The target was a bacterial CopG family transcriptional regulator: MRIQFTVTDEELKTLTKKAKEGNYPSVSEYCKCSSLQENTSYVTLYTTLLNTISSLPKGKEFVLRELIATPPALIGRWFYENVNNGLVKNVEHIGKAEGGIEKYKRI

The starting design was an 81-residue minibinder: SYYMFYLIFERFLRQMRRRRRGRFIIVVPDRETAEDARNYFKMFLGFLFRGPDELSASYRITKDKDGNGVLTVTYINRSPQ

Computed backbone of the complex, before any changes:
Amino acid sequence: MRIQFTVTDEELKTLTKKAKEGNYPSVSEYCKCSSLQENTSYVTLYTTLLNTISSLPKGKEFVLRELIATPPALIGRWFYENVNNGLVKNVEHIGKAEGGIEKYKRI
Amino acid sequence: SYYMFYLIFERFLRQMRRRRRGRFIIVVPDRETAEDARNYFKMFLGFLFRGPDELSASYRITKDKDGNGVLTVTYINRSPQ
Repeated sequence: MRIQFTVTDEELKTLTKKAKEGNYPSVSEYCKCSSLQENTSYVTLYTTLLNTISSLPKGKEFVLRELIATPPALIGRWFYENVNNGLVKNVEHIGKAEGGIEKYKRI
Repeated sequence: SYYMFYLIFERFLRQMRRRRRGRFIIVVPDRETAEDARNYFKMFLGFLFRGPDELSASYRITKDKDGNGVLTVTYINRSPQ
């Protein structure tokens, strides 16, 4: 579902500044989170995810929604890429579950 | 834990807003922890910035004489604002 609105150049500058100050990856993401009155940044959410995974026993298989009840799509893609590029070293891909949901294993 | 890296990373972001180029030094108990901190920084800088045209960063890990891991992040922040 997509929502659109028009802003002036000055409004865009202000929104861009606020998005950067709040550590959001885009103005659109900032606007969405701010409008929904969500207080948790993606940096905090991702850091919590990494700590949760480190607490799993080695060999534990999981999908992200088992660890985050409604994971934002950007968090899922970000994590997928960081397992692929080796920056997350304690997890490996183990294929896909029903519906193409990526499965992981704590290693 | 990654919560320690989160707090350190927030300090780094505040430094980059004040001073657009410089060095940020992180002292941790060992080299392995310094490597984990570097990976943490790489993940979040790659997420928040669109590449070296917005932010360039390099990483050096050394040991001090007490055996601590020392991560030095050298950066140039070219992002607008």

The site lay mostly on the target's helices, with Tyr42, Val43, Tyr46, Thr47, Leu50, Asn51, Leu74 and Trp78, and extended to a loop bearing Leu87, Val88 and Lys89. The binder faced it with its first two helices. Every structure and binding outcome here came from computer prediction, and none was measured.

Round one combined Y2Q and E54Q. The binder's Tyr2 had packed against the target's Leu50 and Asn51, its backbone hydrogen-bonding to Asn51, while Glu54 formed a salt bridge with the target's Lys20. Computed binding fell sharply, leaving no reliable pose. Losing the ring, the charge or both could have been responsible.

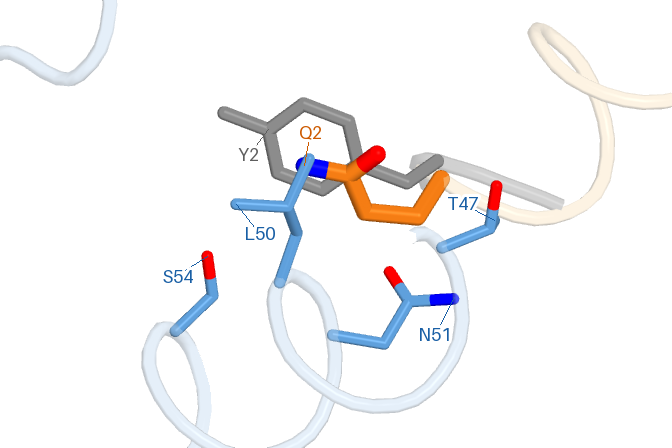
Y2Q near the target's Leu50 and Asn51, with the old side chain gray, the new one orange and target residues blue. Here and below, any dashes link polar atoms that lie close in one sampled model; only those that persist from model to model count as bonds in the text.

Round two paired F47I with Q81E. The binder's Phe47, in helix 2, had rested on the target's Pro25, Tyr42 and Trp78; Gln81 only brushed Lys13, Lys17 and Lys20. The pair was predicted to weaken binding greatly, and the binder could not be placed with confidence. The lost ring was the likelier cause, given its closer contacts.

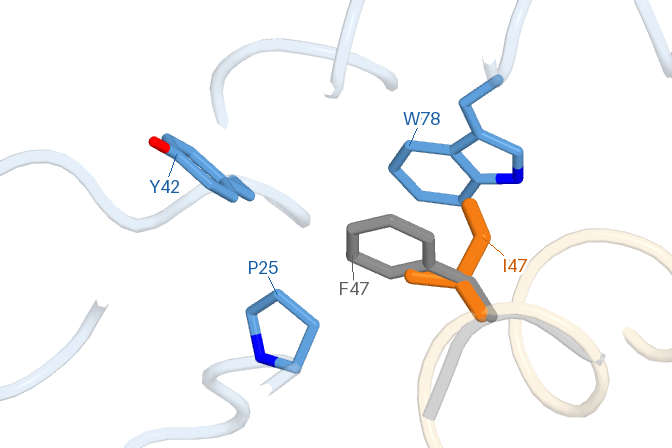
F47I with the target's Pro25, Tyr42 and Trp78.

Round three tried L13T in helix 1, where leucine grazed the target's Asn23. The modelled interaction got weaker. Threonine still grazed Asn23, and the binder's Arg17 gained a hydrogen bond to the backbone of the target's Lys20, so contacts did not explain the decline.

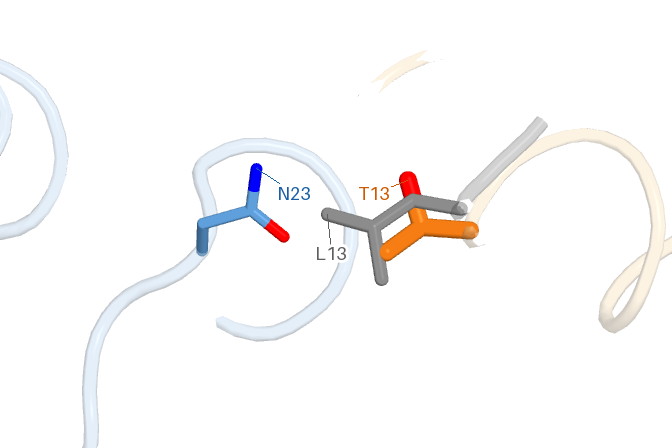
L13T beside the target's Asn23.

In round four, F47V alone replaced the ring lying against the target's Pro25, Tyr42 and Trp78. This variant was predicted to bind far more weakly, with no dependable pose. Valine was probably too short to cover those aromatic neighbours.

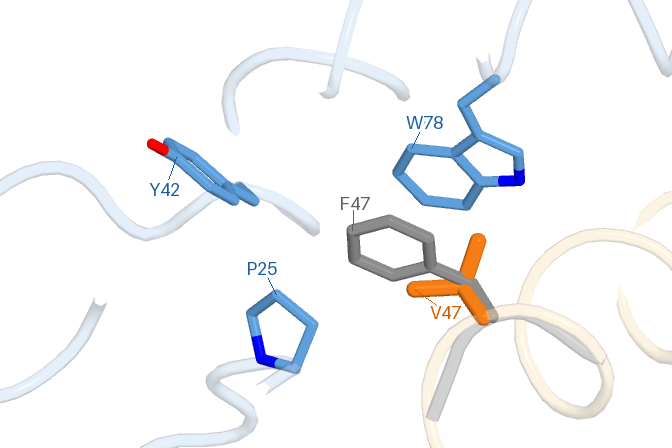
F47V among the target's Pro25, Tyr42 and Trp78.

Round five made N39D in helix 2. The binder's Asn39 had packed on the target's Leu87 and hydrogen-bonded to its backbone. Computed binding went down. Aspartate kept the packing and formed a salt bridge with the target's Lys89, but lost the hydrogen bond. An exposed charge pair may have been poor compensation for that bond.

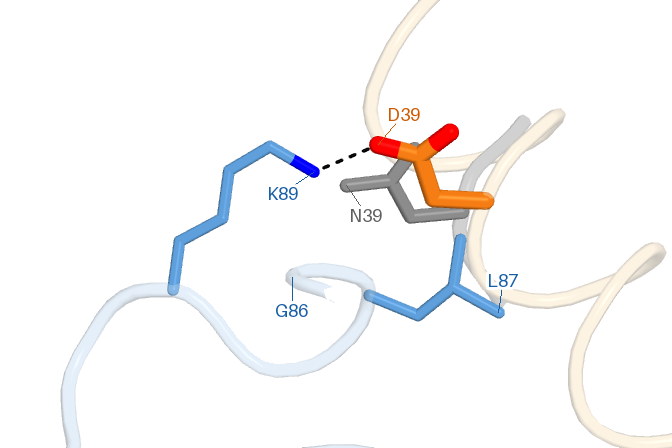
N39D near the target's Gly86, Leu87 and Lys89.

Round six brought Y3L and F44V together. The binder's Tyr3 had lain against the target's Thr47, Thr48 and Asn51, and Phe44 against Val43, Tyr46 and Trp78. The pair was predicted to strengthen binding and became the running best. Leu3 only skimmed Thr47 and Asn51, and Val44 packed on Val43 alone. The pose shifted: the binder's Tyr2 lost its backbone hydrogen bond, and Phe47 traded the target's Pro25 for Leu74. Smaller side chains may have let the helices settle better, though neither substitution could be credited separately.

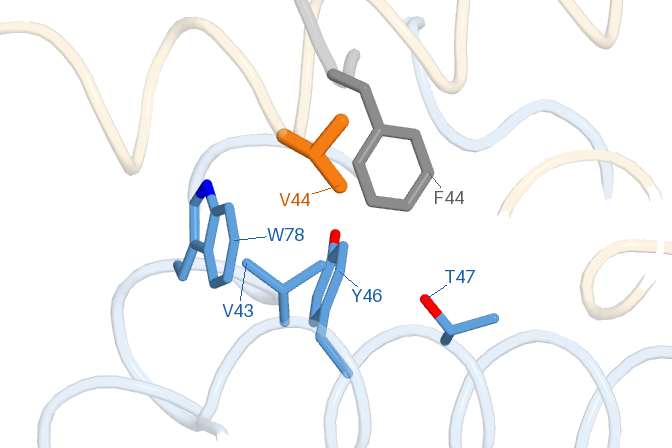
F44V with the target's Val43, Tyr46 and Trp78.

Building on that design, round seven tried M43L. The binder's Met43 had nestled among the target's Tyr46, Asn82, Leu87 and Val88, with a backbone hydrogen bond to Trp78. The modelled interaction became much weaker, and its geometry uncertain. Branched leucine probably could not fit where flexible methionine had.

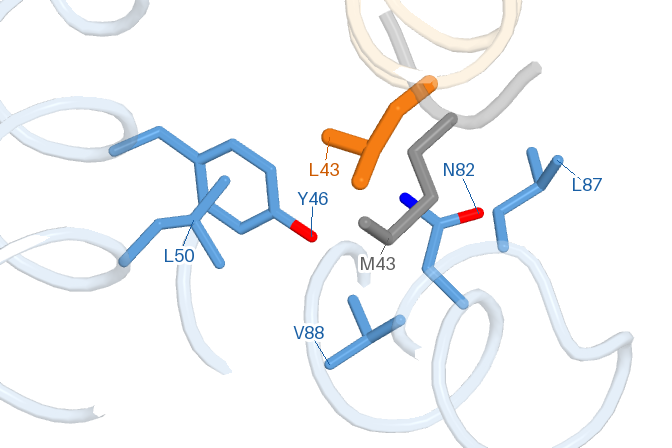
M43L among the target's Tyr46, Asn82, Leu87 and Val88.

Round eight was D36R, at a helix 2 aspartate that formed a salt bridge with the target's Lys89 in the running best. Computed binding dropped steeply, and no credible pose emerged. Reversing the charge presumably turned attraction into repulsion.

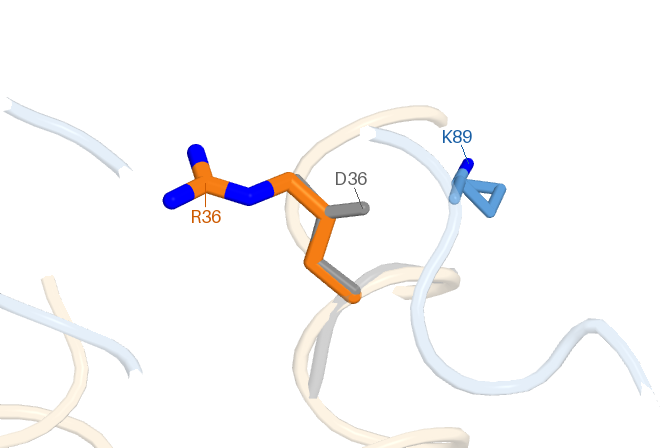
D36R opposite the target's Lys89.

Round nine introduced L3G, where the binder's leucine lightly touched the target's Thr47 and Asn51. The variant was predicted to bind much more weakly and lacked a trustworthy pose. With so little contact to lose, glycine may instead have loosened the start of helix 1.

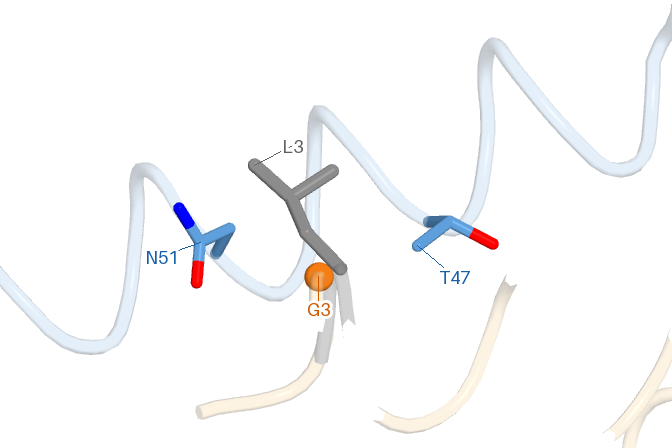
L3G near the target's Thr47 and Asn51.

In round ten, F47Y added a hydroxyl to the binder ring now sitting against the target's Tyr42, Leu74 and Trp78. The modelled interaction weakened greatly, leaving the placement unresolved. This hydrophobic pocket may have had neither room nor a partner for the hydroxyl.

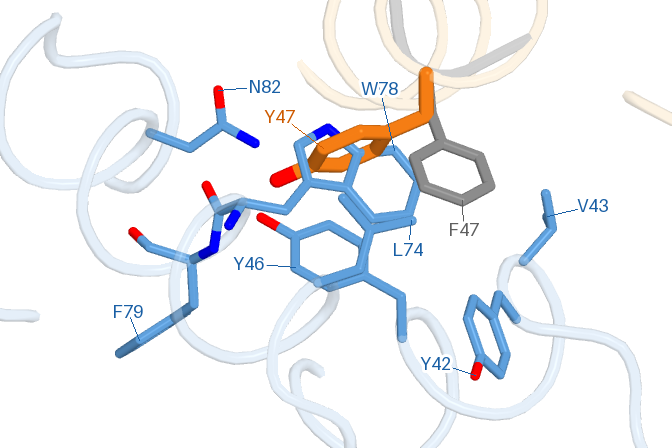
F47Y among the target's Tyr42, Tyr46, Leu74 and Trp78.

Round eleven joined L13F and N39Q. The binder's Leu13 by now had no steady target contact, while its Asn39 still packed on the target's Leu87 and bonded to that backbone. Computed binding went far down, without a convincing pose. Glutamine may have overshot the hydrogen bond, but the added phenylalanine could equally have been responsible.

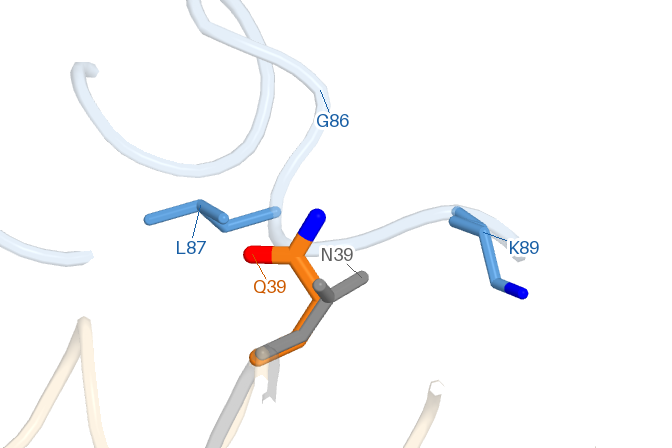
N39Q beside the target's Gly86, Leu87 and Lys89.

Round twelve combined Y6Q and N77Y. The binder's Tyr6 had packed on the target's Val43 and hydrogen-bonded to Thr44; Asn77, in strand 3, had no lasting contact. Predicted binding was about unchanged, and neither substitution was kept. Gln6 preserved both interactions and added the target's Thr47, while Tyr77 brushed Lys20. In a shifted pose, the binder's Tyr2 regained its hydrogen bond and Val44 lost its packing, so gains and losses perhaps cancelled.

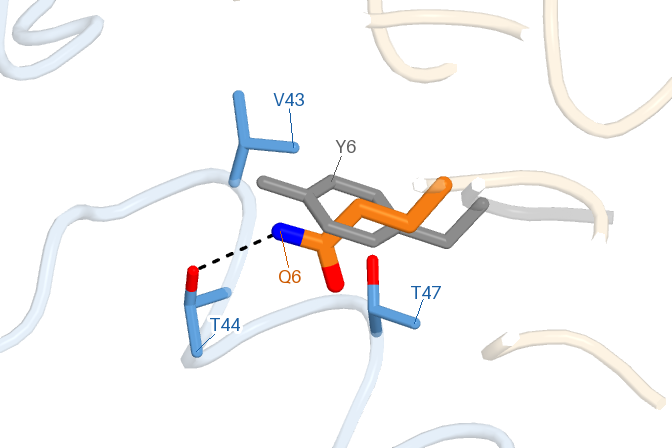
Y6Q with the target's Val43, Thr44 and Thr47.

Round thirteen made K42Y, replacing a binder lysine that leaned on the target's Leu87. This was predicted to weaken binding severely, and no reliable arrangement was found. A rigid ring may have crowded a loop that lysine's slender chain could lie along.

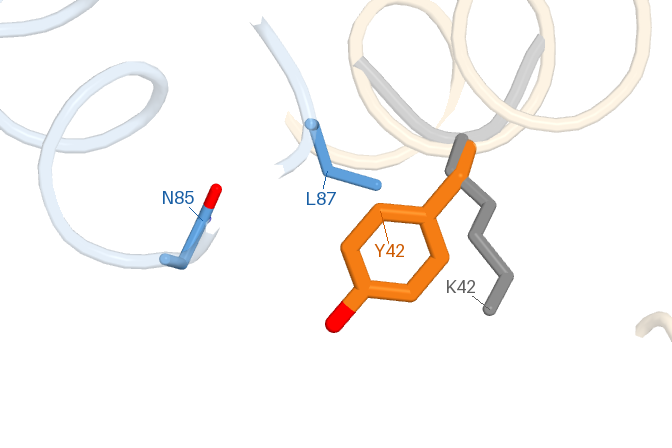
K42Y near the target's Asn85 and Leu87.

Round fourteen tried G46P in helix 2, where glycine had no steady contact with the target. The variant was predicted to bind more tightly and became the running best. Pro46 packed on the target's Trp78 and the binder's Phe47 gained Val43, although Tyr6 lost its hydrogen bond to the target's Thr44. Proline often disrupts helices, but here it may have fixed a useful backbone shape while setting its ring against tryptophan.

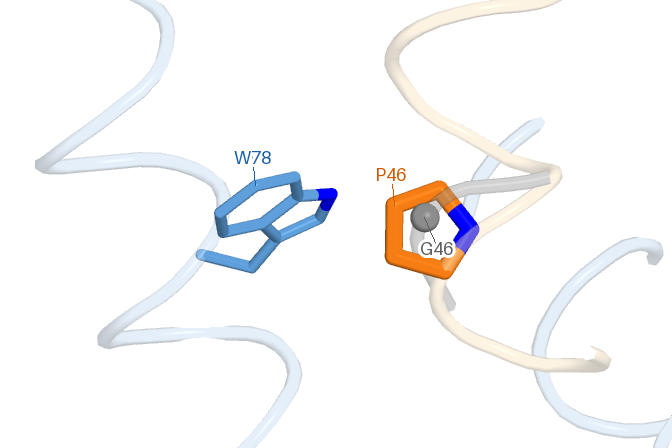
G46P beside the target's Trp78.

With proline carried forward, round fifteen made K63R in strand 2, at a lysine with no regular target contact. Computed binding plunged, and the pose became uncertain. The charge was unchanged, and the contacts offered no explanation.

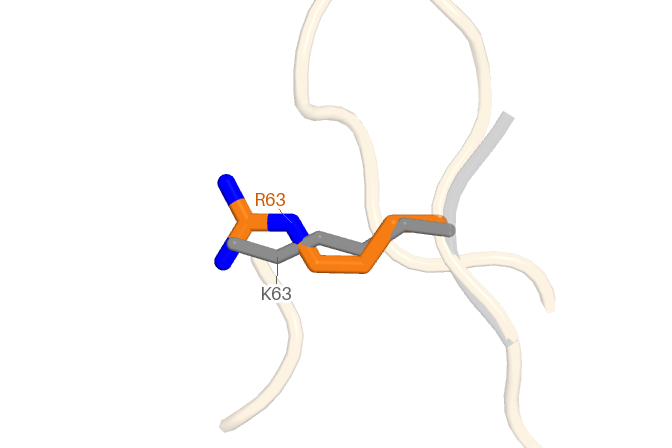
K63R, with no target residue close enough to draw.

In round sixteen, P46I replaced the binder proline resting on the target's Trp78. The modelled interaction got far weaker, with no well-defined pose. Since proline also outdid glycine, its compact ring or backbone constraint probably mattered more than hydrophobicity alone.

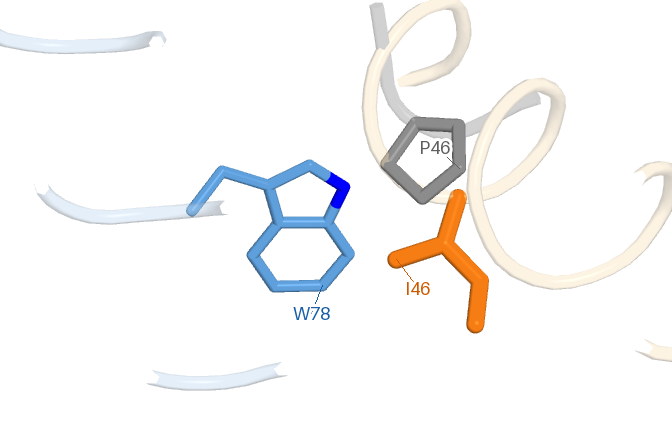
P46I next to the target's Trp78.

Round seventeen was R17N, at a helix 1 arginine without a persistent target contact. It was predicted to weaken binding greatly, and the binder found no dependable position. No lost contact accounted for this.

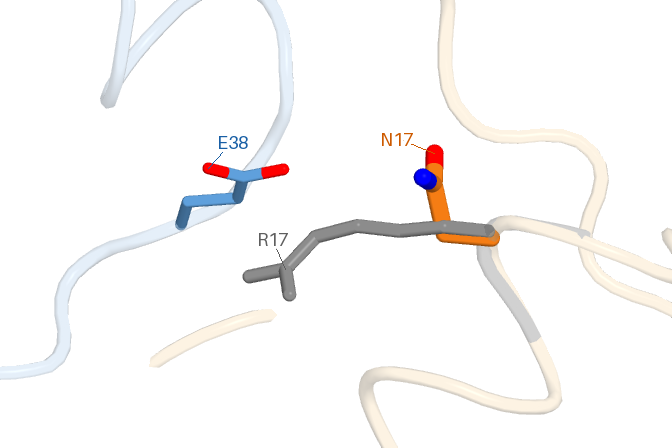
R17N near the target's Glu38.

Round eighteen tried L3N, where the binder's leucine now grazed only the target's Asn51. Computed binding stayed about level, so leucine remained. Asn3 hydrogen-bonded to Asn51, but the pose shifted and the binder's Leu48 lost its packing on the target's Asn39, perhaps offsetting the gain.

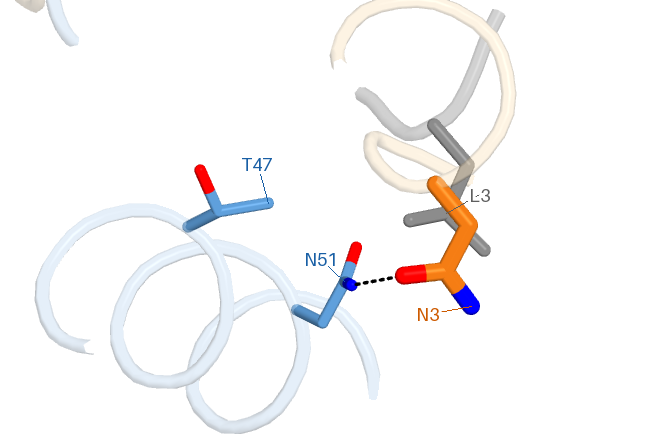
L3N with the target's Thr47 and Asn51.

Round nineteen paired R17K with F47W. The binder's Arg17 had no steady partner, whereas Phe47 was enclosed by the target's Tyr42, Val43, Tyr46, Leu74, Ile75 and Trp78. The variant was predicted to bind far more weakly and could not be placed reliably. Tryptophan may have overfilled the pocket, although position 17 had also proved sensitive on its own.

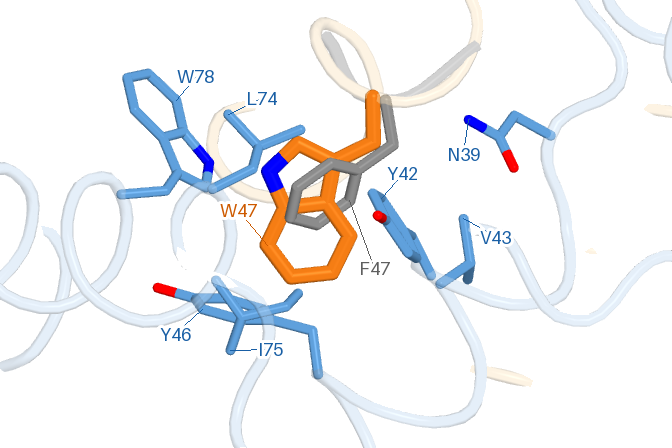
F47W among the target's Tyr42, Tyr46, Leu74, Ile75 and Trp78.

The overall best came from round fourteen, carried Y3L, F44V and G46P, and was predicted to bind far more tightly than the start, with a confidently modelled interface: SYLMFYLIFERFLRQMRRRRRGRFIIVVPDRETAEDARNYFKMVLPFLFRGPDELSASYRITKDKDGNGVLTVTYINRSPQ

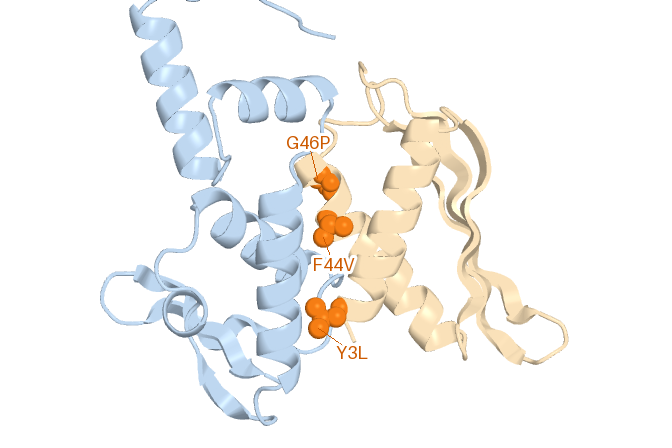
The final complex, with the target pale blue, the binder pale orange and side chains differing from the start as orange spheres.

The predictions favored an interface centred on the binder's helix 2. They called for phenylalanine at 47 in the pocket lined by the target's Tyr42, Tyr46, Leu74 and Trp78, proline at 46 against Trp78, and flexible methionine at 43 reaching toward Leu87 and Val88. Along that target loop, they preferred the binder's Asp36 for its negative charge, Asn39 as a short neutral amide, and slender Lys42. The binder's Tyr40, never varied, hydrogen-bonded to the target's Thr47.

In the binder's helix 1, Tyr2 covered the target's Leu50 and Asn51, while Tyr6 and Phe9 lay against Val43. Leu3 and Val44 were favored as a pair over the original aromatics, and position 3 also tolerated asparagine. The predictions argued against glycine at 3, a positive charge at 36, branched aliphatic replacements at 43, 46 or 47, a hydroxyl on the ring at 47, and assuming that residues without target contacts, such as the binder's Arg17 and Lys63, were free to change.